Client: The target is dynein light chain from Panagrolaimomorpha: MENKNVAAGADSDAQDTSKSRKVSIKASEMSVEMMEKAVLLADEAMQKYNDDGDIAQHIKNGFDLMCPPWHCVVGRKFSSLITHEHGYFLYFFIGKLACVLFKARD

The starting nanobody is: QVQLVESGGGLVQTGDSLRLSCAASGRTFITRQMGWFRQAPGKERELVAAINVSDGETYYADFAKGRFTISRDNAKNMLYLRMSSLKPEDTAVYYCAAARYLFDPEYPEHYRYWGQGTQVTVSS

The two are predicted to dock like this:
Amino acid sequence: MENKNVAAGADSDAQDTSKSRKVSIKASEMSVEMMEKAVLLADEAMQKYNDDGDIAQHIKNGFDLMCPPWHCVVGRKFSSLITHEHGYFLYFFIGKLACVLFKARD
Amino acid sequence: QVQLVESGGGLVQTGDSLRLSCAASGRTFITRQMGWFRQAPGKERELVAAINVSDGETYYADFAKGRFTISRDNAKNMLYLRMSSLKPEDTAVYYCAAARYLFDPEYPEHYRYWGQGTQVTVSS
């Protein structure tokens, strides 16, 4: 990740060496605040880990602090069909990485 | 956490130019994308132009290409929209907006922070 035009200090605190990644929302039932949280966690994980499983775990751990349990799928080439709780579904790309985040139905 | 204040709107004639300004304050370091939207009476809010704060990459709506220029002064936390060859159909309230992440720029729901808007009226 590279961040060439970002103002000093605070953006460096949030992302220390990388460009801002483009985020494509493919489907969302979540607020912009919740989408931002998902992207923050994904971006943090991508800076720390290379393994998609570790990235998924990081995102899930962050969301489970609020209203567990959450489920997270991360990868570059997969198909999925998911029955989820209404209002608790997000499918997005951060760069080339696909992320699905949801709560299962009771 | 981010406040946005637009200025520079007003009444102008067809063919005139106008520069809109947006002053950003607060935790501006958290935003990665800024844009200008407009809303005419009875219409939905639509993107005019957006800019990636980090690398300066820009995106323009089709109606804006060749006539409008978005730019940013990072040191002053100012966003600008220079509008030229203005037409009556450009009459609208113009809004400054900011998003924490580089979501697809054309969707208003991707922007968390909004200014109050500034009216631009173009008479024939």

Consultant: Every structure and outcome here is a prediction from a modelled interface, not a measurement.

Client: Numbering each chain sequentially, what do L102R and H110Y in the nanobody's CDR3 do?

Consultant: The pair ranks better than the start and is carried forward. Arg102 keeps leucine's backbone hydrogen bond to target Val23 and adds one to the backbone of Ser20, despite the like charge of nearby Lys22. Tyr110 reaches target Met35 as well as Ile25, plausibly covering more hydrophobic surface than histidine. The pose shifts, and neither change can take sole credit.

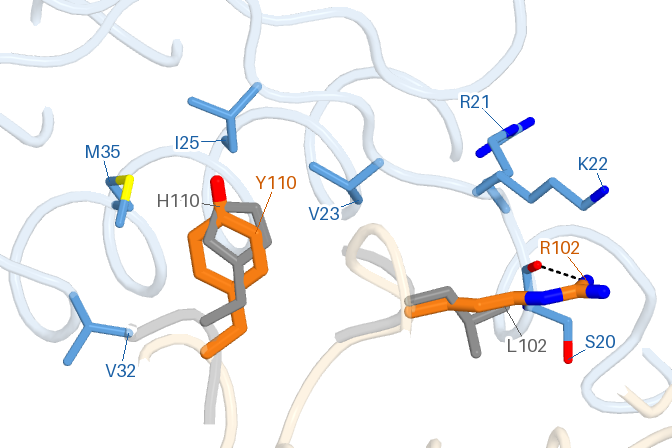
L102R and H110Y near target Ser20, Val23, Ile25 and Met35, with old side chains gray, new ones orange and target residues blue. Throughout, dashed lines are the polar contacts of just the one model drawn; the text goes by what most predictions agree on, which may be fewer bonds.

Client: What about Y110L?

Consultant: It scores far below the best design so far. Tyr110 rests against target Ile25 and Met35, whereas the leucine variant has no reliable placement. Hydrophobicity alone appears insufficient here.

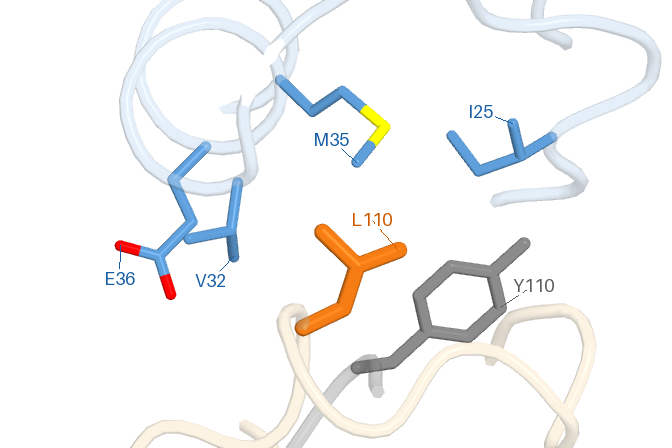
Y110L beside target Ile25, Val32, Met35 and Glu36.

Client: And Y110F with R112K, also in CDR3?

Consultant: The modelled interface deteriorates sharply. Phe110 retains target Ile25 and Met35, but Lys112 makes no lasting contact, where arginine lies against Val32 and forms salt bridges with Glu33 and Glu36. Either those losses or the missing tyrosine hydroxyl could be responsible.

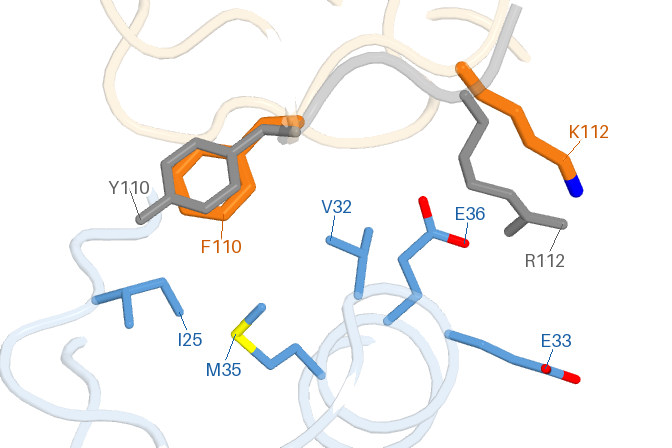
Y110F and R112K with target Ile25, Glu33, Met35 and Glu36.

Client: Suppose S54D in CDR2 joins R100Y and F103D in CDR3?

Consultant: That variant ranks far worse, and its pose is uncertain. Ser54 only grazes target Ser20, and Arg100 lies against Glu36. Phe103 sits among target Val23, Ile25, Glu36 and Val39, so aspartate would bring negative charge into a largely hydrophobic site beside another acid. That is a likely problem, though it is not isolated.

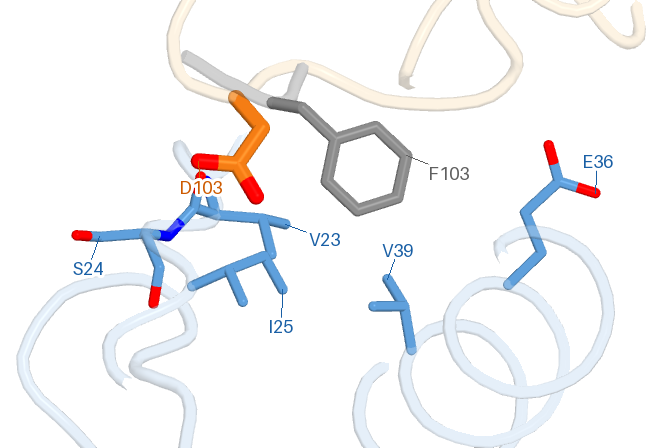
F103D, laid onto the earlier design's pose, near target Val23, Ile25, Glu36 and Val39.

Client: How does R32Y in CDR1 fare with E109D and Y110F in CDR3?

Consultant: The combination underperforms badly in silico, with no dependable pose. It removes the charge behind Arg32's salt bridge to target Asp43, shortens Glu109, which brushes target Val32, and takes the hydroxyl from Tyr110. Their effects cannot be separated.

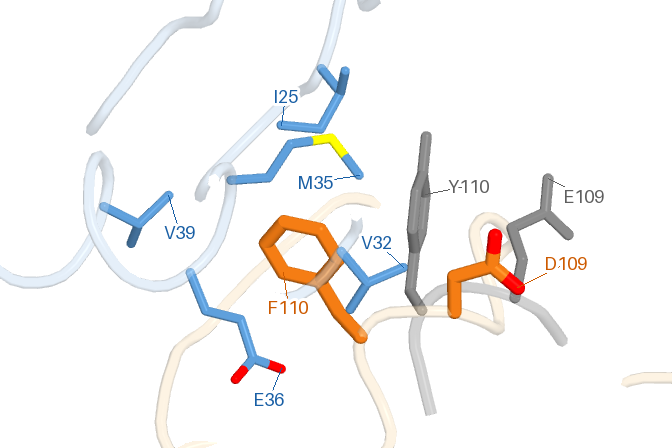
Y110F and E109D near target Ile25, Val32 and Met35.

Client: What happens with N52Y in CDR2, plus Y101H and Y110M?

Consultant: They are predicted to destabilize the complex greatly, leaving its arrangement unclear. Asn52 hardly meets target Ser20, but Tyr101 lies along the target helix at Glu36, Val39 and Leu40. Smaller, more polar histidine may cover that surface poorly, while methionine gives up the ring at 110.

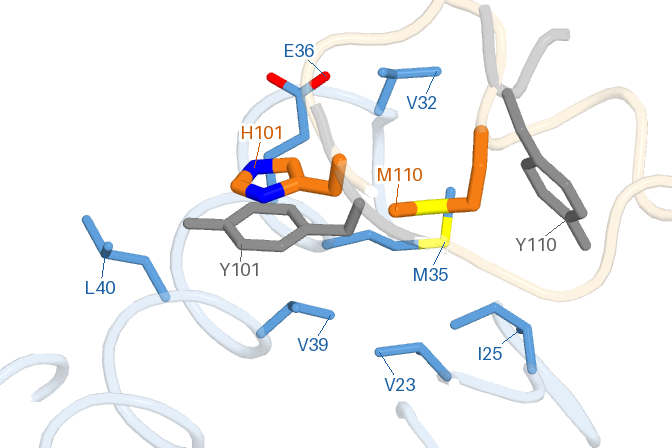
Y110M and Y101H with target Ile25, Met35, Val39 and Leu40.

Client: And F103Y alone?

Consultant: The modelled interface improves, making this the best design so far. Tyr103 keeps target Val23, trades Ile25 and Val39 for Met35, and hydrogen-bonds to Glu36. Its hydroxyl seems to suit a site where hydrophobic surface meets an acid. As the pose shifts, the binder's Ser54 reaches target Lys19 and Tyr101 reaches Asp43, while Arg112 loses some packing.

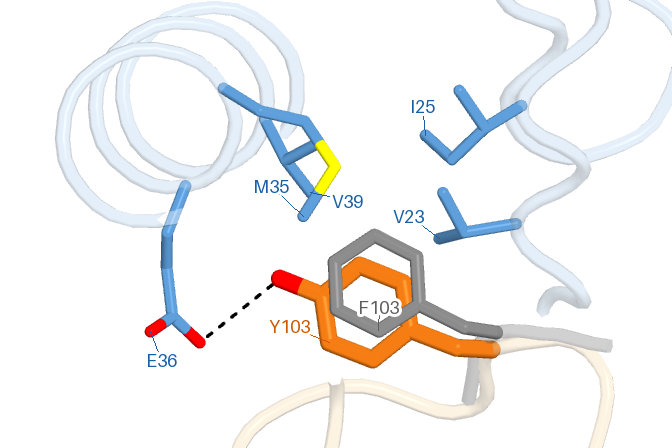
F103Y among target Val23, Ile25, Met35, Glu36 and Val39.

Client: What if S54W comes with Y103F and Y110V?

Consultant: This scores far below the Tyr103 design. Trp54 still meets target Lys19, but Phe103 cannot hydrogen-bond to Glu36, and Val110 only skims Ile25 and Met35, probably because it is too short. The binder moves, and its Arg32 loses the salt bridge to Asp43.

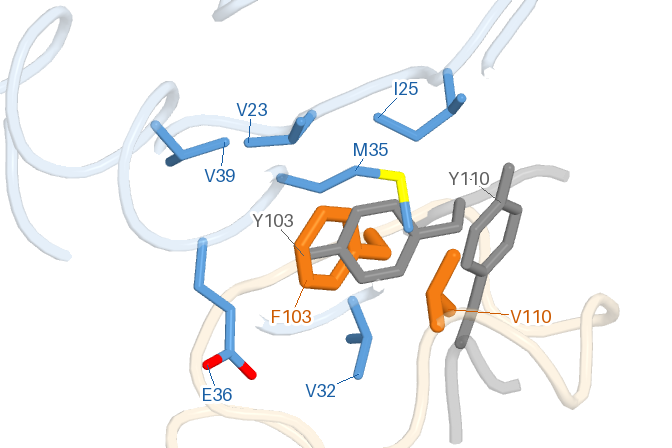
Y103F and Y110V near target Val23, Ile25, Met35 and Glu36.

Client: How about R100T, Y101V and Y110A?

Consultant: The variant ranks far worse and cannot be placed with confidence. Arg100 touches the target only lightly here, but Tyr101 spans its helix from Glu36 to Asp43, and Tyr110 covers Ile25 and Met35. Shrinking both rings presumably sacrifices much of that fit.

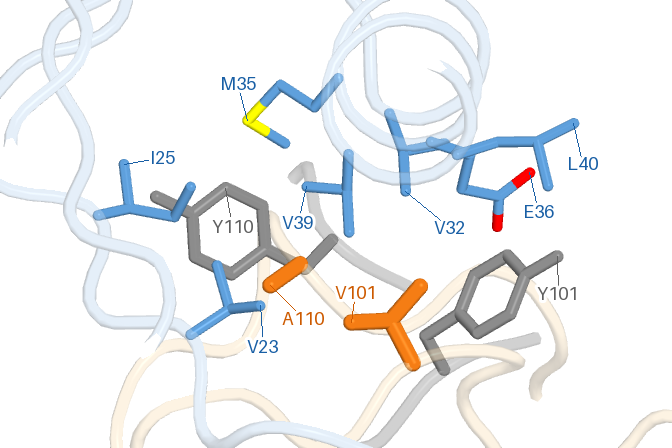
Y101V and Y110A with target Ile25, Met35, Val39 and Leu40.

Client: And D104N, Y110A and R112Y, all in CDR3?

Consultant: Together they underperform heavily in silico, without a trustworthy pose. Asp104 has only slight contact with target Val23 and Ser24. Losing Tyr110's ring and the charge that pairs Arg112 with target Glu36 may matter more, though the variant cannot settle that.

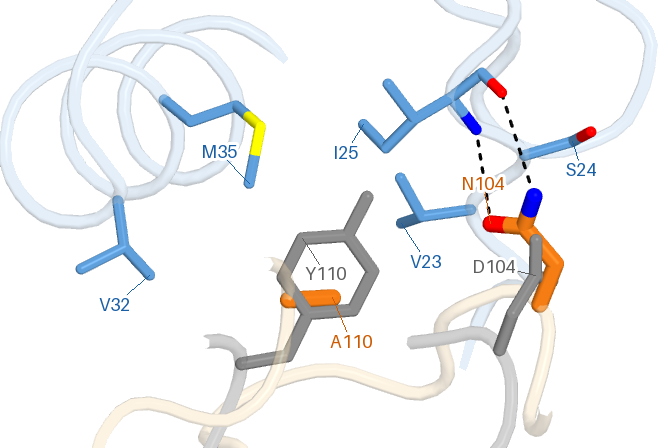
D104N and Y110A near target Val23, Ser24, Ile25 and Met35.

Client: What do I30S in CDR1 and N52V and S54Y in CDR2 give?

Consultant: They score above the best design so far, and all are kept. Position 30 has no stable target contact either way. Val52 settles against target Ser20, which asparagine only grazes, and Tyr54 lies against Lys19, as serine does. The binder's Asp55 also gains Ser20, while Glu57 loses its salt bridge to Lys22. A closer fit to this target loop may outweigh that loss.

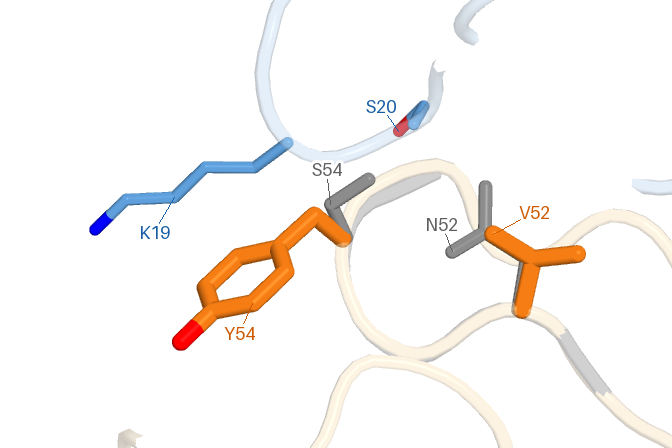
S54Y and N52V beside target Lys19 and Ser20, with the old binder laid onto the new pose.

Client: From there, what about Y54D with D104N?

Consultant: The modelled interface deteriorates greatly, despite new hydrogen bonds. Asp54 bonds to target Ser20, and Asn104 goes from light contact to bonding with the backbone of Val23 and Ile25. However, the pose shifts, positions 32 and 54 lose target Lys19, and Val52 and Asp55 lose Ser20. The bonds apparently fail to compensate for the packing.

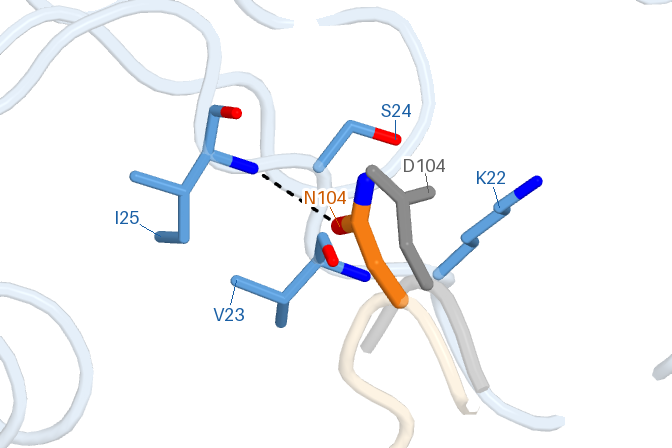
D104N alongside target Lys22, Val23, Ser24 and Ile25.

Client: And V52D with D55N in CDR2?

Consultant: That pair is predicted to destabilize the complex severely, and no clear pose emerges. Val52 and Asp55 both rest against target Ser20. Moving the negative charge into valine's snug position may be costly, but that is only an inference.

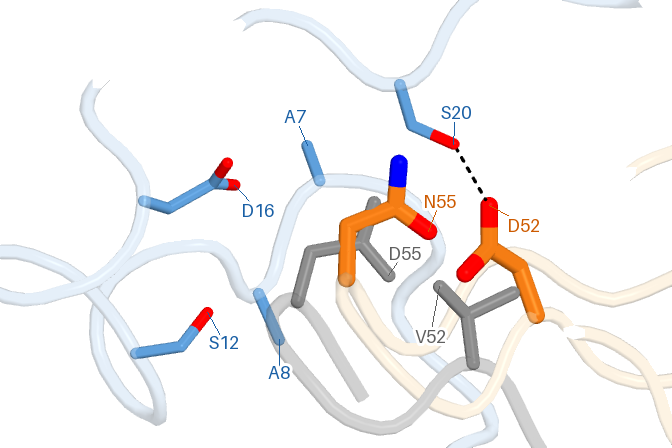
D55N and V52D with target Ser12, Asp16 and Ser20.

Client: What does Y54L do by itself?

Consultant: It ranks worse. Leucine only brushes target Lys19 and Ser20, and the binder's Arg32, Val52 and Asp55 lose packing against that loop, although CDR3 gains a little. Tyrosine's flat ring may fit lysine's long side chain better and steady the neighbouring contacts.

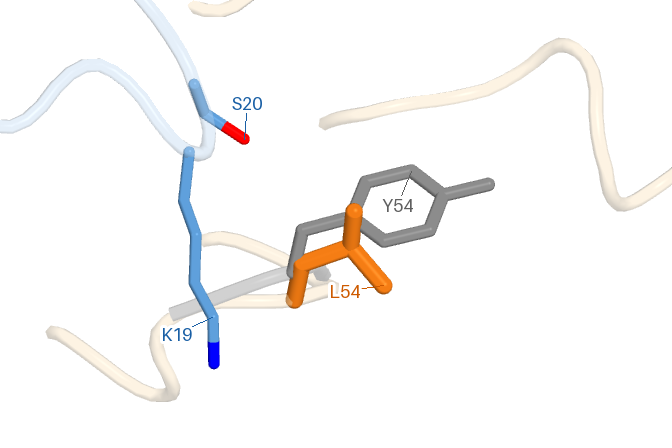
Y54L beside target Lys19 and Ser20.

Client: How do R32K, Y54S and Y103F fare together?

Consultant: They underperform the best design so far in silico. Lys32 loses arginine's hold on target Lys19 and Asp43, Ser54 merely skims the loop around Lys19, and Phe103 regains Ile25 and Val39 but gives up Met35 and the hydrogen bond to Glu36. The pose shifts, and any of these could contribute.

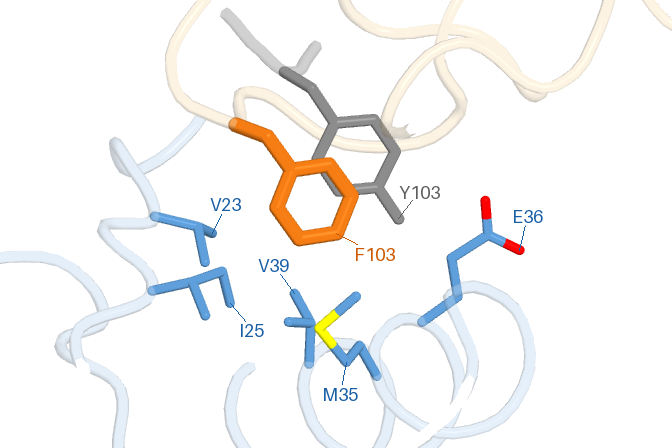
Y103F among target Val23, Ile25, Met35, Glu36 and Val39.

Client: And R112K on its own?

Consultant: It scores about the same, so arginine stays. The salt bridge to target Glu36 fades to a slight touch, suggesting it is dispensable here. This casts suspicion on Y110F in the earlier pairing, although Arg112 has broader contacts in the design that pair modifies.

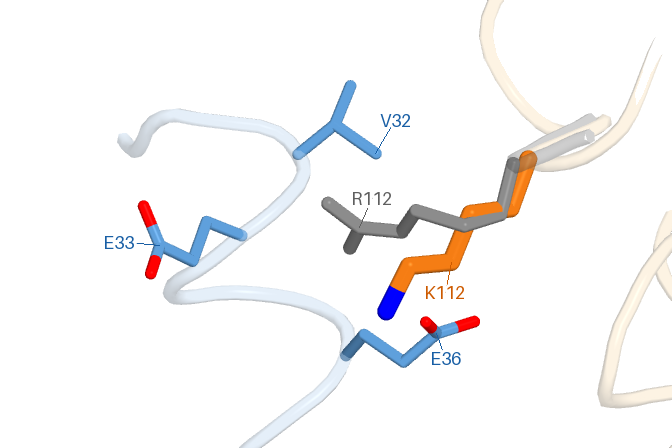
R112K near target Val32, Glu33 and Glu36.

Client: What about T58S in CDR2 with R102K?

Consultant: The variant ranks far worse. Neither residue at 58 holds a target contact. Lys102 keeps target Lys22 and the backbone bond to Val23, but loses Arg21 and the hydrogen bond to Ser20, while the binder's Arg32, Val52 and Tyr54 lose packing on the same loop. Arginine's guanidinium group probably offers more than charge, though T58S is not excluded.

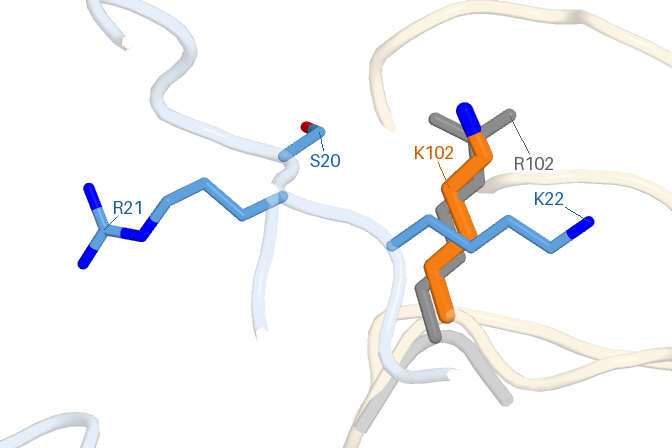
R102K beside target Ser20, Arg21 and Lys22.

Client: Which design comes out best overall?

Consultant: The one carrying I30S, N52V, S54Y, L102R, F103Y and H110Y, which ranks far better than the start and has a confidently predicted interface: QVQLVESGGGLVQTGDSLRLSCAASGRTFSTRQMGWFRQAPGKERELVAAIVVYDGETYYADFAKGRFTISRDNAKNMLYLRMSSLKPEDTAVYYCAAARYRYDPEYPEYYRYWGQGTQVTVSS

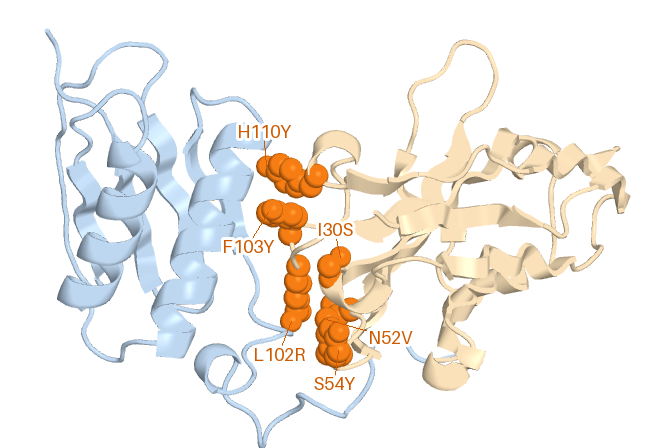
The whole final complex, with the target pale blue, the binder pale orange and side chains that differ from the start as orange spheres.

Client: So what does this target want from a binder?

Consultant: The predictions favor CDR3 tyrosines across the target's helix and strand: Tyr101 along Val39 and Leu40, Tyr103 against Val23 and Met35 with a hydrogen bond to Glu36, and Tyr110 over Ile25 and Met35. Single changes support 103 and 110, while 101 changes only in combinations.

At the target's Lys19 to Lys22 loop, they favor Arg102 bonding to the backbone, a tyrosine ring at 54, and Val52 and Asp55 against Ser20. The binder's Arg32 and Arg100 pair with target Asp43 and Glu36, while position 112 tolerates lysine in the final design.

The predictions argue against shrinking the tyrosines or removing their hydroxyls. With less certainty, they also discourage aspartate at 52, 54 or 103, lysine at 32 or 102, and gaining hydrogen bonds at the expense of packing.